The target is a histone acetyltransferase Rv0428c-like SH3 domain-containing protein from Micrococcales, possibly just one domain of it.

Target sequence: MSDARANALQIGTRVTVRHRIDDDSHSLTDALGEVVALDDAAVMVRTRRGDVRISLAAVVAVRQVPPAPPRRAPRQPPQP

Starting binder sequence: SLEREFRRLIERLERLIERAARRGLAEIYEELVDLFEEVAALQVEFLRRRGVSGERRALIQARADEFQARIDEVFDEIARQ

Predicted starting complex, target first:
Amino acid sequence: MSDARANALQIGTRVTVRHRIDDDSHSLTDALGEVVALDDAAVMVRTRRGDVRISLAAVVAVRQVPPAPPRRAPRQPPQP
Amino acid sequence: SLEREFRRLIERLERLIERAARRGLAEIYEELVDLFEEVAALQVEFLRRRGVSGERRALIQARADEFQARIDEVFDEIARQ
């Protein structure tokens, strides 16, 4: 088993994936969303702007993001 | 400009946090995700322009990282509730 990055990248987890934008630099960006596909070469992250395919070789860091919390305070009482 | 665009996004974040103080952090979660993605999109847009110097790349990345760190703090606060 590889490092904690591999453990955080599982289908169904919500993550930020920090990855290189191109080959030549320290330029990095983050993709935030749900992992919807994963294979030996790449991860697919479903973001609000669409699905983003990220080469695993370009990944620098992965962090888990908490899931959306439930709405806390309904204004009306529940009715049977 | 880059600085102007980041300032707009930071001001939106601050207004969301103020609003959440009255309605709860859960109410702004989806807007935080949207802002996170807007910062990333802005970063990529500017970094892909031709002729971007190494110093300008570092500045762009530092600004985006600062913004994302603030959003991460709010996500951590939401997780504690």

Every structure and effect described here is a computed prediction, with no binding measurement behind it.

## Candidate 1

We begin with D34Y + E37W + A41E. Binder D34 forms a salt bridge with target R48, E37 hydrogen-bonds to the backbone of target R48 and R49, and A41 grazes R49. Predicted binding trails that of the starting sequence, which remains the parent. The variant cannot be placed reliably. Losing two acids beside these arginines may hurt, but the swaps cannot be separated.

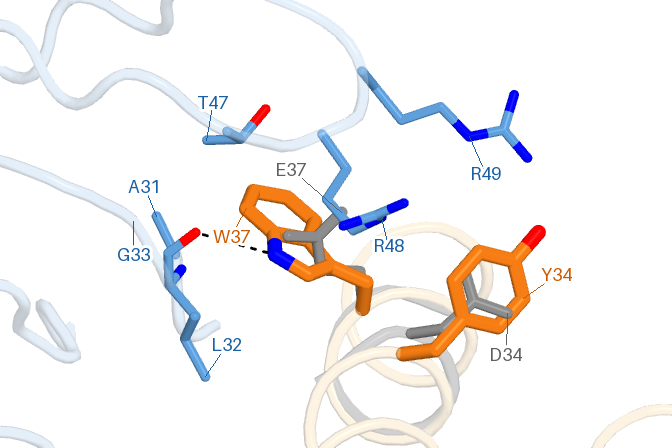
E37W and D34Y near target T47, R48 and R49, with old side chains gray, new ones orange and target residues blue. Each close-up shows one of several predicted models, with close polar atoms joined by dashes; the text goes by what most predictions agree on, which may be fewer bonds.

## Candidate 2

V44A trims a valine resting against target T29. The modeled complex suggests that this greatly tightens binding, so it becomes the parent sequence. Alanine only brushes target I21 and T29, but the binder repositions. Its first helix engages, with I10 against target D30 and E14 hydrogen-bonded to target T16, while three hydrogen bonds to target H26, S27 and L28 disappear. The gain probably comes from this new seating.

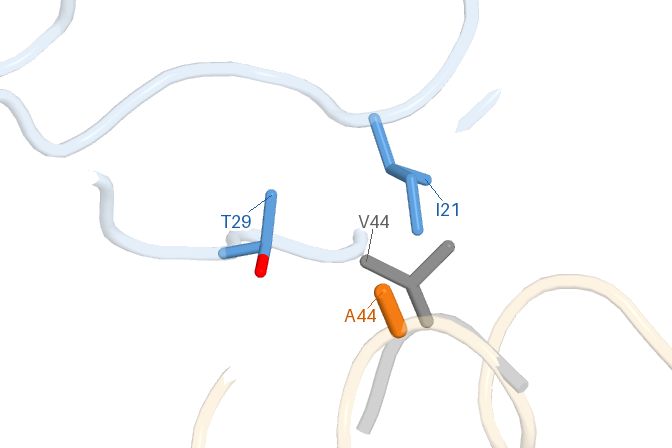
V44A beside target I21 and T29.

## Candidate 3

Here we examine E14A + Y29T + E30R. Binder E14 bonds to target T16, Y29 lies along target P67 to P69 with hydrogen bonds to the backbone, and E30 pairs with target R48. Predicted binding is sharply diminished, and no dependable arrangement emerges. Lost hydrogen bonds, a lost ring beside prolines and an arginine facing an arginine could each contribute.

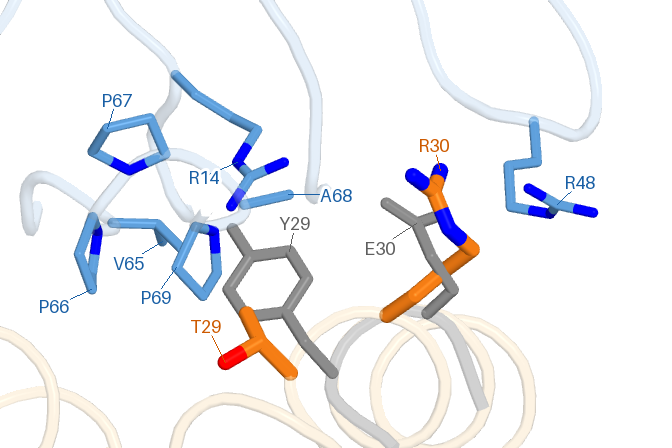
Y29T and E30R with target R14, R48 and V65 to P69.

## Candidate 4

E27D shortens an acid that has no persistent partner on the target. Predicted binding resembles that of the parent sequence, which we keep. The aspartate forms a salt bridge with target R71, perhaps too exposed to water to add much.

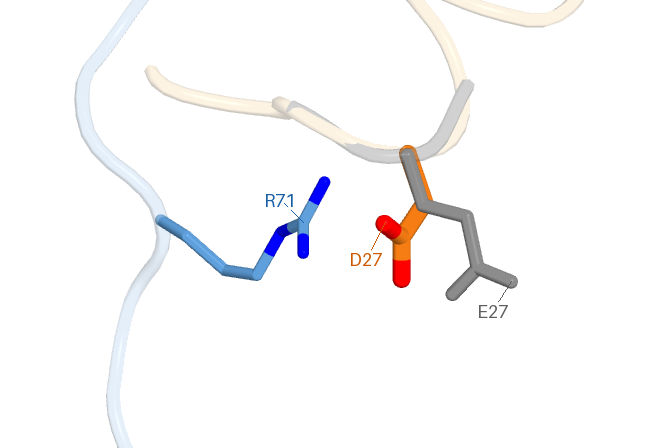
E27D beside target R71.

## Candidate 5

L47Y replaces a leucine touching target I21 and S27. The model suggests essentially unchanged binding, and the parent stays. Tyrosine lies against target H26 and S27, hydrogen-bonding to the H26 backbone. Binder A40 and R50 gain polar contacts, while binder R48 leaves target I21, so gains and losses may cancel.

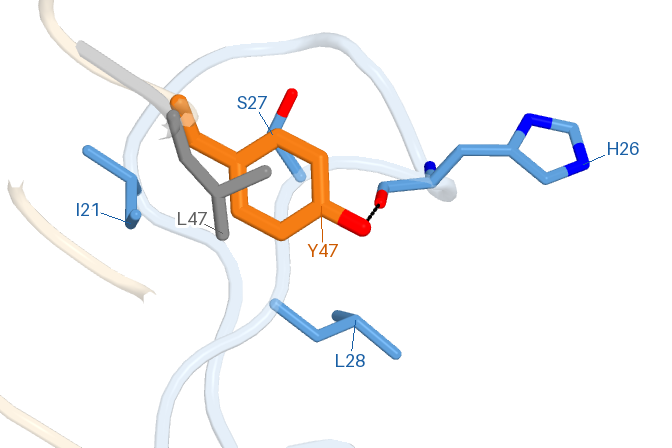
L47Y among target I21, H26, S27 and L28.

## Candidate 6

Next comes L25I, at a loop leucine that skims target P69. Binding is predicted to fall steeply. Isoleucine finds no lasting partner, and the binder moves, losing its I10 and E14 contacts. Branching close to the backbone may disturb the loop that positions the first helix.

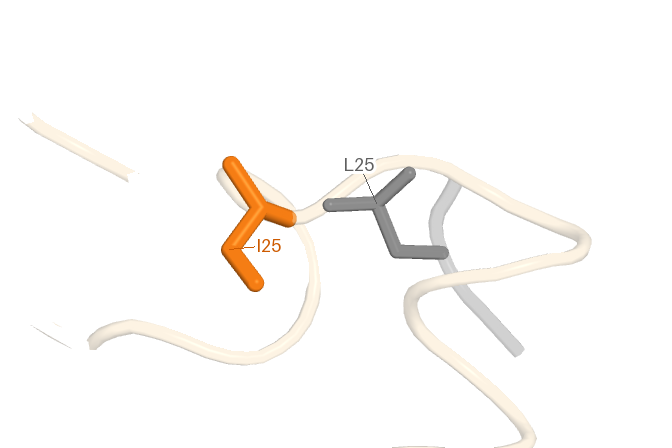
L25I, with the old binder overlaid on the new pose and no target residue near enough to draw.

## Candidate 7

In A20F + E30A + E37G, binder A20 lightly touches target P69, while E30 and E37 both hold target R48. Predicted binding falls far behind that of the parent sequence, and the variant finds no convincing placement. Two partners of R48 vanish, glycine may weaken the helix, and phenylalanine adds bulk, so no single cause stands out.

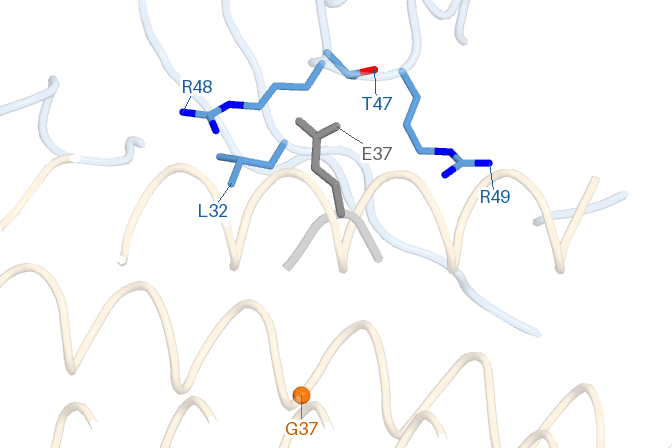
E37G near target L32 and T47 to R49, with the variant overlaid on the earlier design's pose.

## Candidate 8

F36Q replaces a ring lying across the target's strand residues T16, D30 and L32. The modeled complex points to much looser binding. Glutamine keeps only L32, and although polar contacts appear elsewhere, binder E30 loses target R48. This patch seems to need a broad, nonpolar side chain.

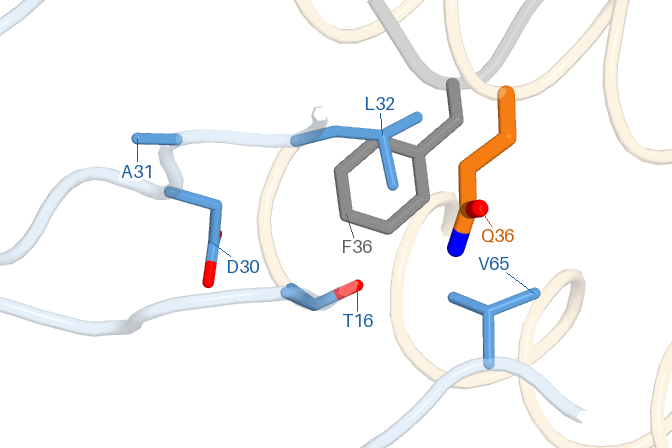
F36Q with target T16, D30, A31, L32 and V65.

## Candidate 9

Now consider E30L + F36M + L47E. Binder E30 pairs with target R48, F36 covers that same strand patch, and L47 meets target I21 and S27. Predicted binding is greatly reduced. Leucine cannot keep the salt bridge, methionine reaches only target L32, and glutamate retains its neighbors while hydrogen-bonding to S27. The first two are plausible causes, though neither is isolated.

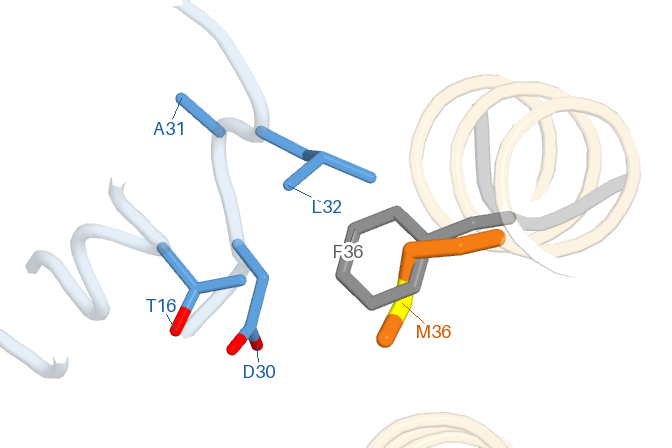
F36M with target T16, D30, A31 and L32.

## Candidate 10

E37W, now alone, replaces a glutamate that touches target R48 and hydrogen-bonds to its backbone. Predicted binding lags far behind the parent's. Tryptophan spreads over target A31, L32 and T47 to R49, but that hydrogen bond goes, and binder E30 and V33 each lose a contact with R48. The larger footprint apparently disrupts a more useful, polar fit.

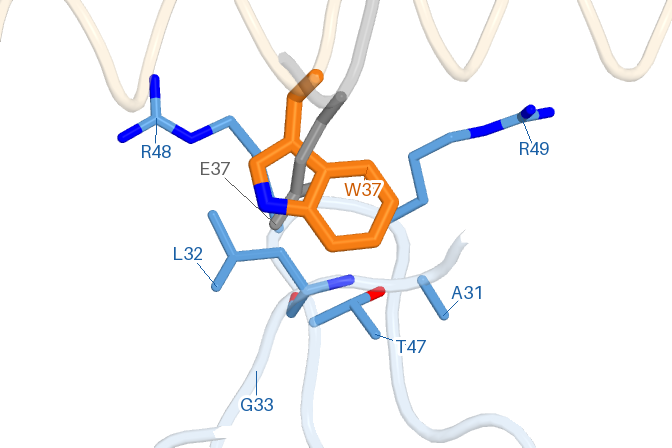
E37W among target A31 to G33 and T47 to R49.

## Candidate 11

Q43R changes a glutamine hydrogen-bonded to target T29. The model suggests looser binding. Arginine gives up that bond for one to the target's L28 backbone and a salt bridge with target D30. That looks like a fair exchange, so the contacts do not readily explain the loss.

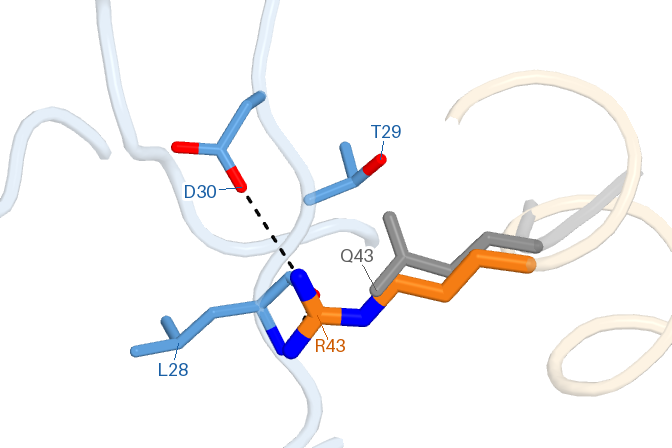
Q43R beside target L28, T29 and D30.

## Candidate 12

We turn to R80P, near the end of the third helix, where arginine makes no regular contact with the target. Predicted binding is diminished. Proline makes none either, and binder Q43 actually gains contacts. Fraying of the helix end is a possible explanation.

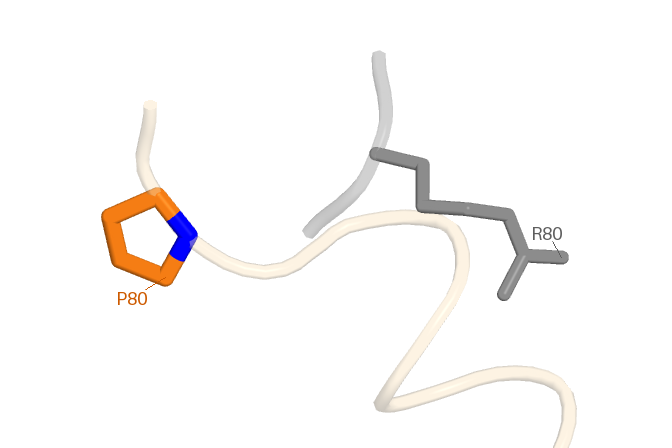
R80P, with the old binder superposed on the new pose and no target residue close enough to show.

## Candidate 13

G24M puts a side chain on a loop glycine that just reaches target P69. Predicted binding drops far below that of the parent sequence. Methionine stays clear of the target, and the binder docks differently. The turn may need backbone angles that glycine adopts most easily.

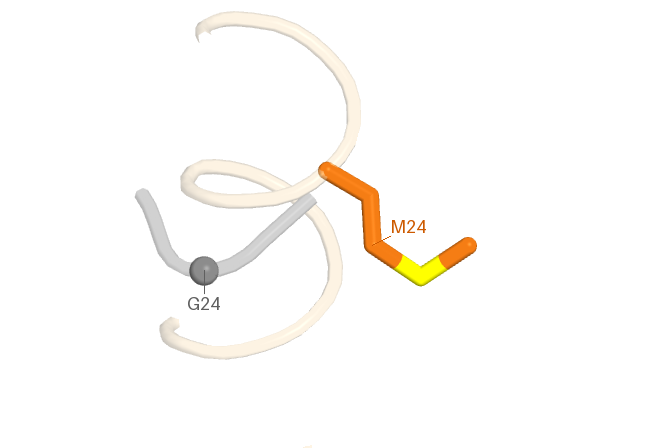
G24M, with the old binder placed over the new pose and no target residue within drawing range.

## Candidate 14

E18P replaces a first-helix glutamate resting on target P66. The modeled complex suggests substantially weaker binding. The P66 contact disappears, and the binder slides, releasing target D30 and T16 from its I10 and E14. Proline lacks the backbone hydrogen that a helix needs, so it probably distorts this one.

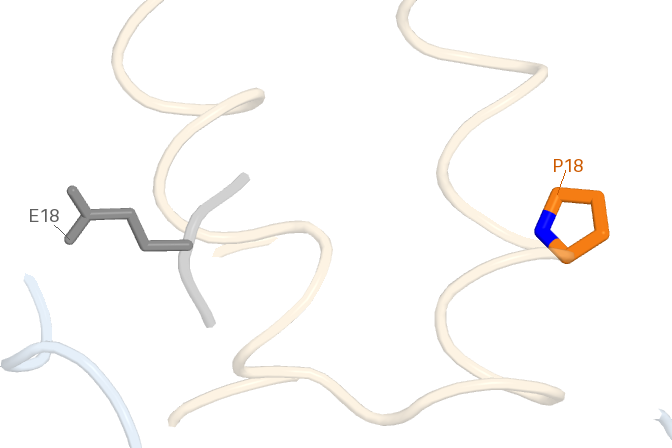
E18P, with the old binder overlaid on the new pose and no target residue nearby to draw.

## Candidate 15

Here we examine E11D + E37D + A40T. Binder E11 grazes target R18, E37 bonds to the target's R48 backbone, and A40 skims target T29 and D30. Predicted binding is enhanced, and all three swaps enter the parent sequence. Binder D11 forms a salt bridge with R18, D37 preserves the backbone bond, and T40 settles against D30. Binder Q43 also gains contacts, and E14 no longer sits close to the like-charged target D30. Any of these changes may help.

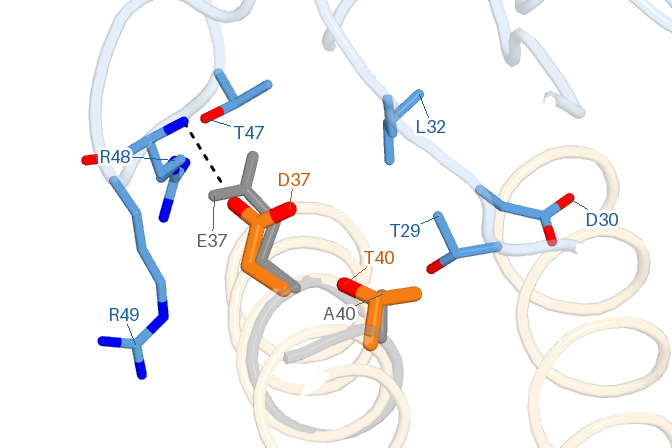
E37D and A40T with target T29, D30, L32 and T47 to R49.

## Candidate 16

A44V restores the original valine where alanine now only brushes target I21. Predicted binding surpasses that of the parent sequence, and the swap is carried forward. Valine again meets target T29, and binder E18 gains a salt bridge with target R63. Removing this valine helped earlier, so context matters: the three intervening swaps may let it fit without dislodging the first helix.

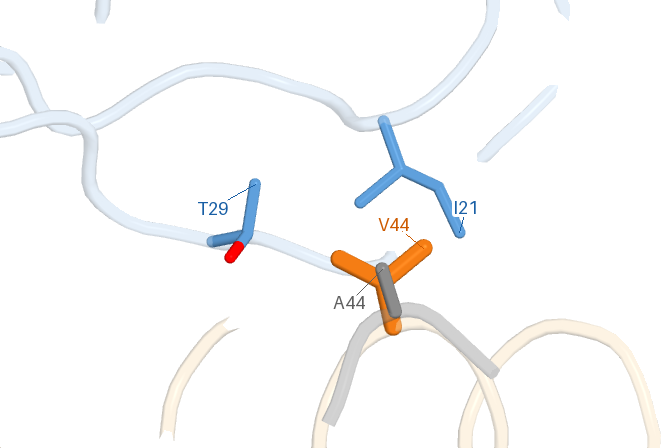
A44V beside target I21 and T29.

## Candidate 17

E14A, on its own, removes a glutamate that hydrogen-bonds to target T16 and pairs with target R63. The model suggests far looser binding. Alanine keeps neither contact, and the binder moves, with its R7 leaving target R18 and L28. Binder D72 and D76 take over R63, apparently without compensating. E14 probably anchors the first helix.

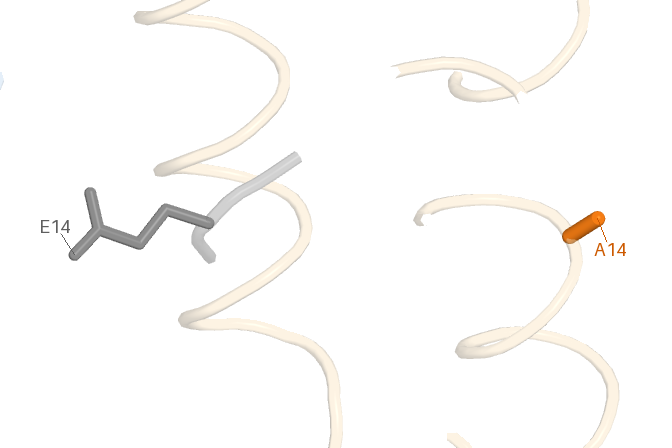
E14A, with the old binder superposed on the new pose and no target residue near enough to show.

## Candidate 18

Next is E18H + A20P + F36N. Binder E18 meets target R63 and P66, A20 grazes target P69, and F36 covers target T16, D30 and L32. Predicted binding is strongly diminished. The binder shifts, with neither histidine nor proline holding the target, while asparagine touches L32 and bonds to the D30 backbone. A lost salt bridge, a helical proline and a missing ring could all matter.

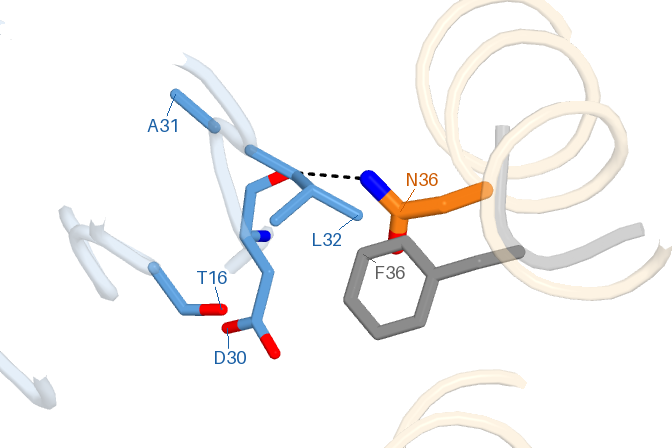
F36N with target T16, D30, A31 and L32.

## Candidate 19

In A26G + E27D + R50G, binder A26 rests on target P69 and R71, E27 skims R71, and R50 brushes target S27. Predicted binding is comparable to the parent's, and the swaps are not kept. Both glycines give up contact, and binder D37 loses its backbone bond to target R48, while D27 forms a salt bridge with R71. These effects may balance out.

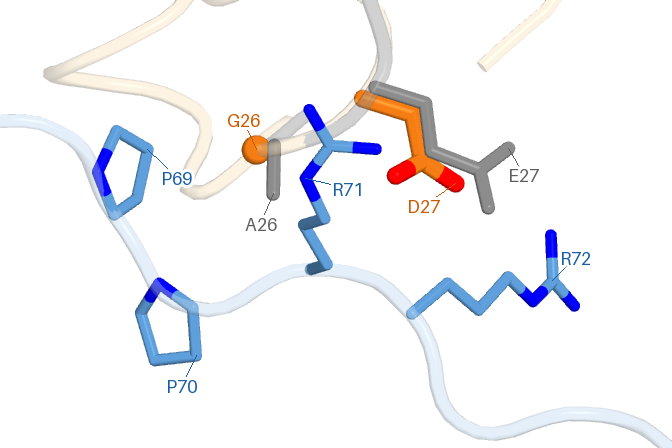
A26G and E27D beside target P69 to R72.

## What the predictions favor

The best design is candidate 16, predicted to bind far better than the start, with a confidently modeled interface. Since valine returns at position 44, its net swaps are E11D + E37D + A40T.

Final sequence: SLEREFRRLIDRLERLIERAARRGLAEIYEELVDLFDEVTALQVEFLRRRGVSGERRALIQARADEFQARIDEVFDEIARQ

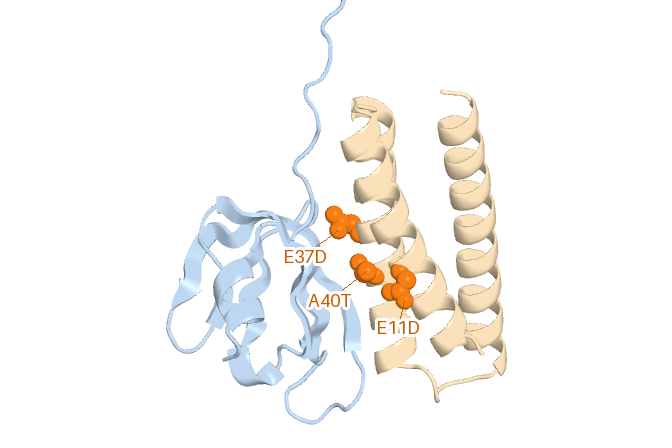
The final complex, with the target pale blue, the binder pale orange and side chains that differ from the start as orange spheres.

The predictions favor an aromatic center bordered by acids. Binder F36 covers target T16, D30 and L32, and every candidate replacing it fares much worse. On the first helix, glutamate at 14 holds target T16 and R63, accompanied by D11 at target R18 and E18 at R63. On the second, binder E30, D34 and D37 surround target R48, and Y29 lines the target's proline-rich stretch, although E30, D34 and Y29 are only changed in combinations.

Near target T29 and D30, the models favor modest side chains: threonine at binder position 40, glutamine at 43 and, in this background, valine at 44. Position 47 accepts leucine or tyrosine, and 27 accepts either acid.

The predictions argue against tryptophan at 37, arginine at 43, prolines in the helices and changes to the binder's G24 and L25 loop. Extra contacts alone are a poor guide, and the favored designs keep the first helix seated while the second holds target R48.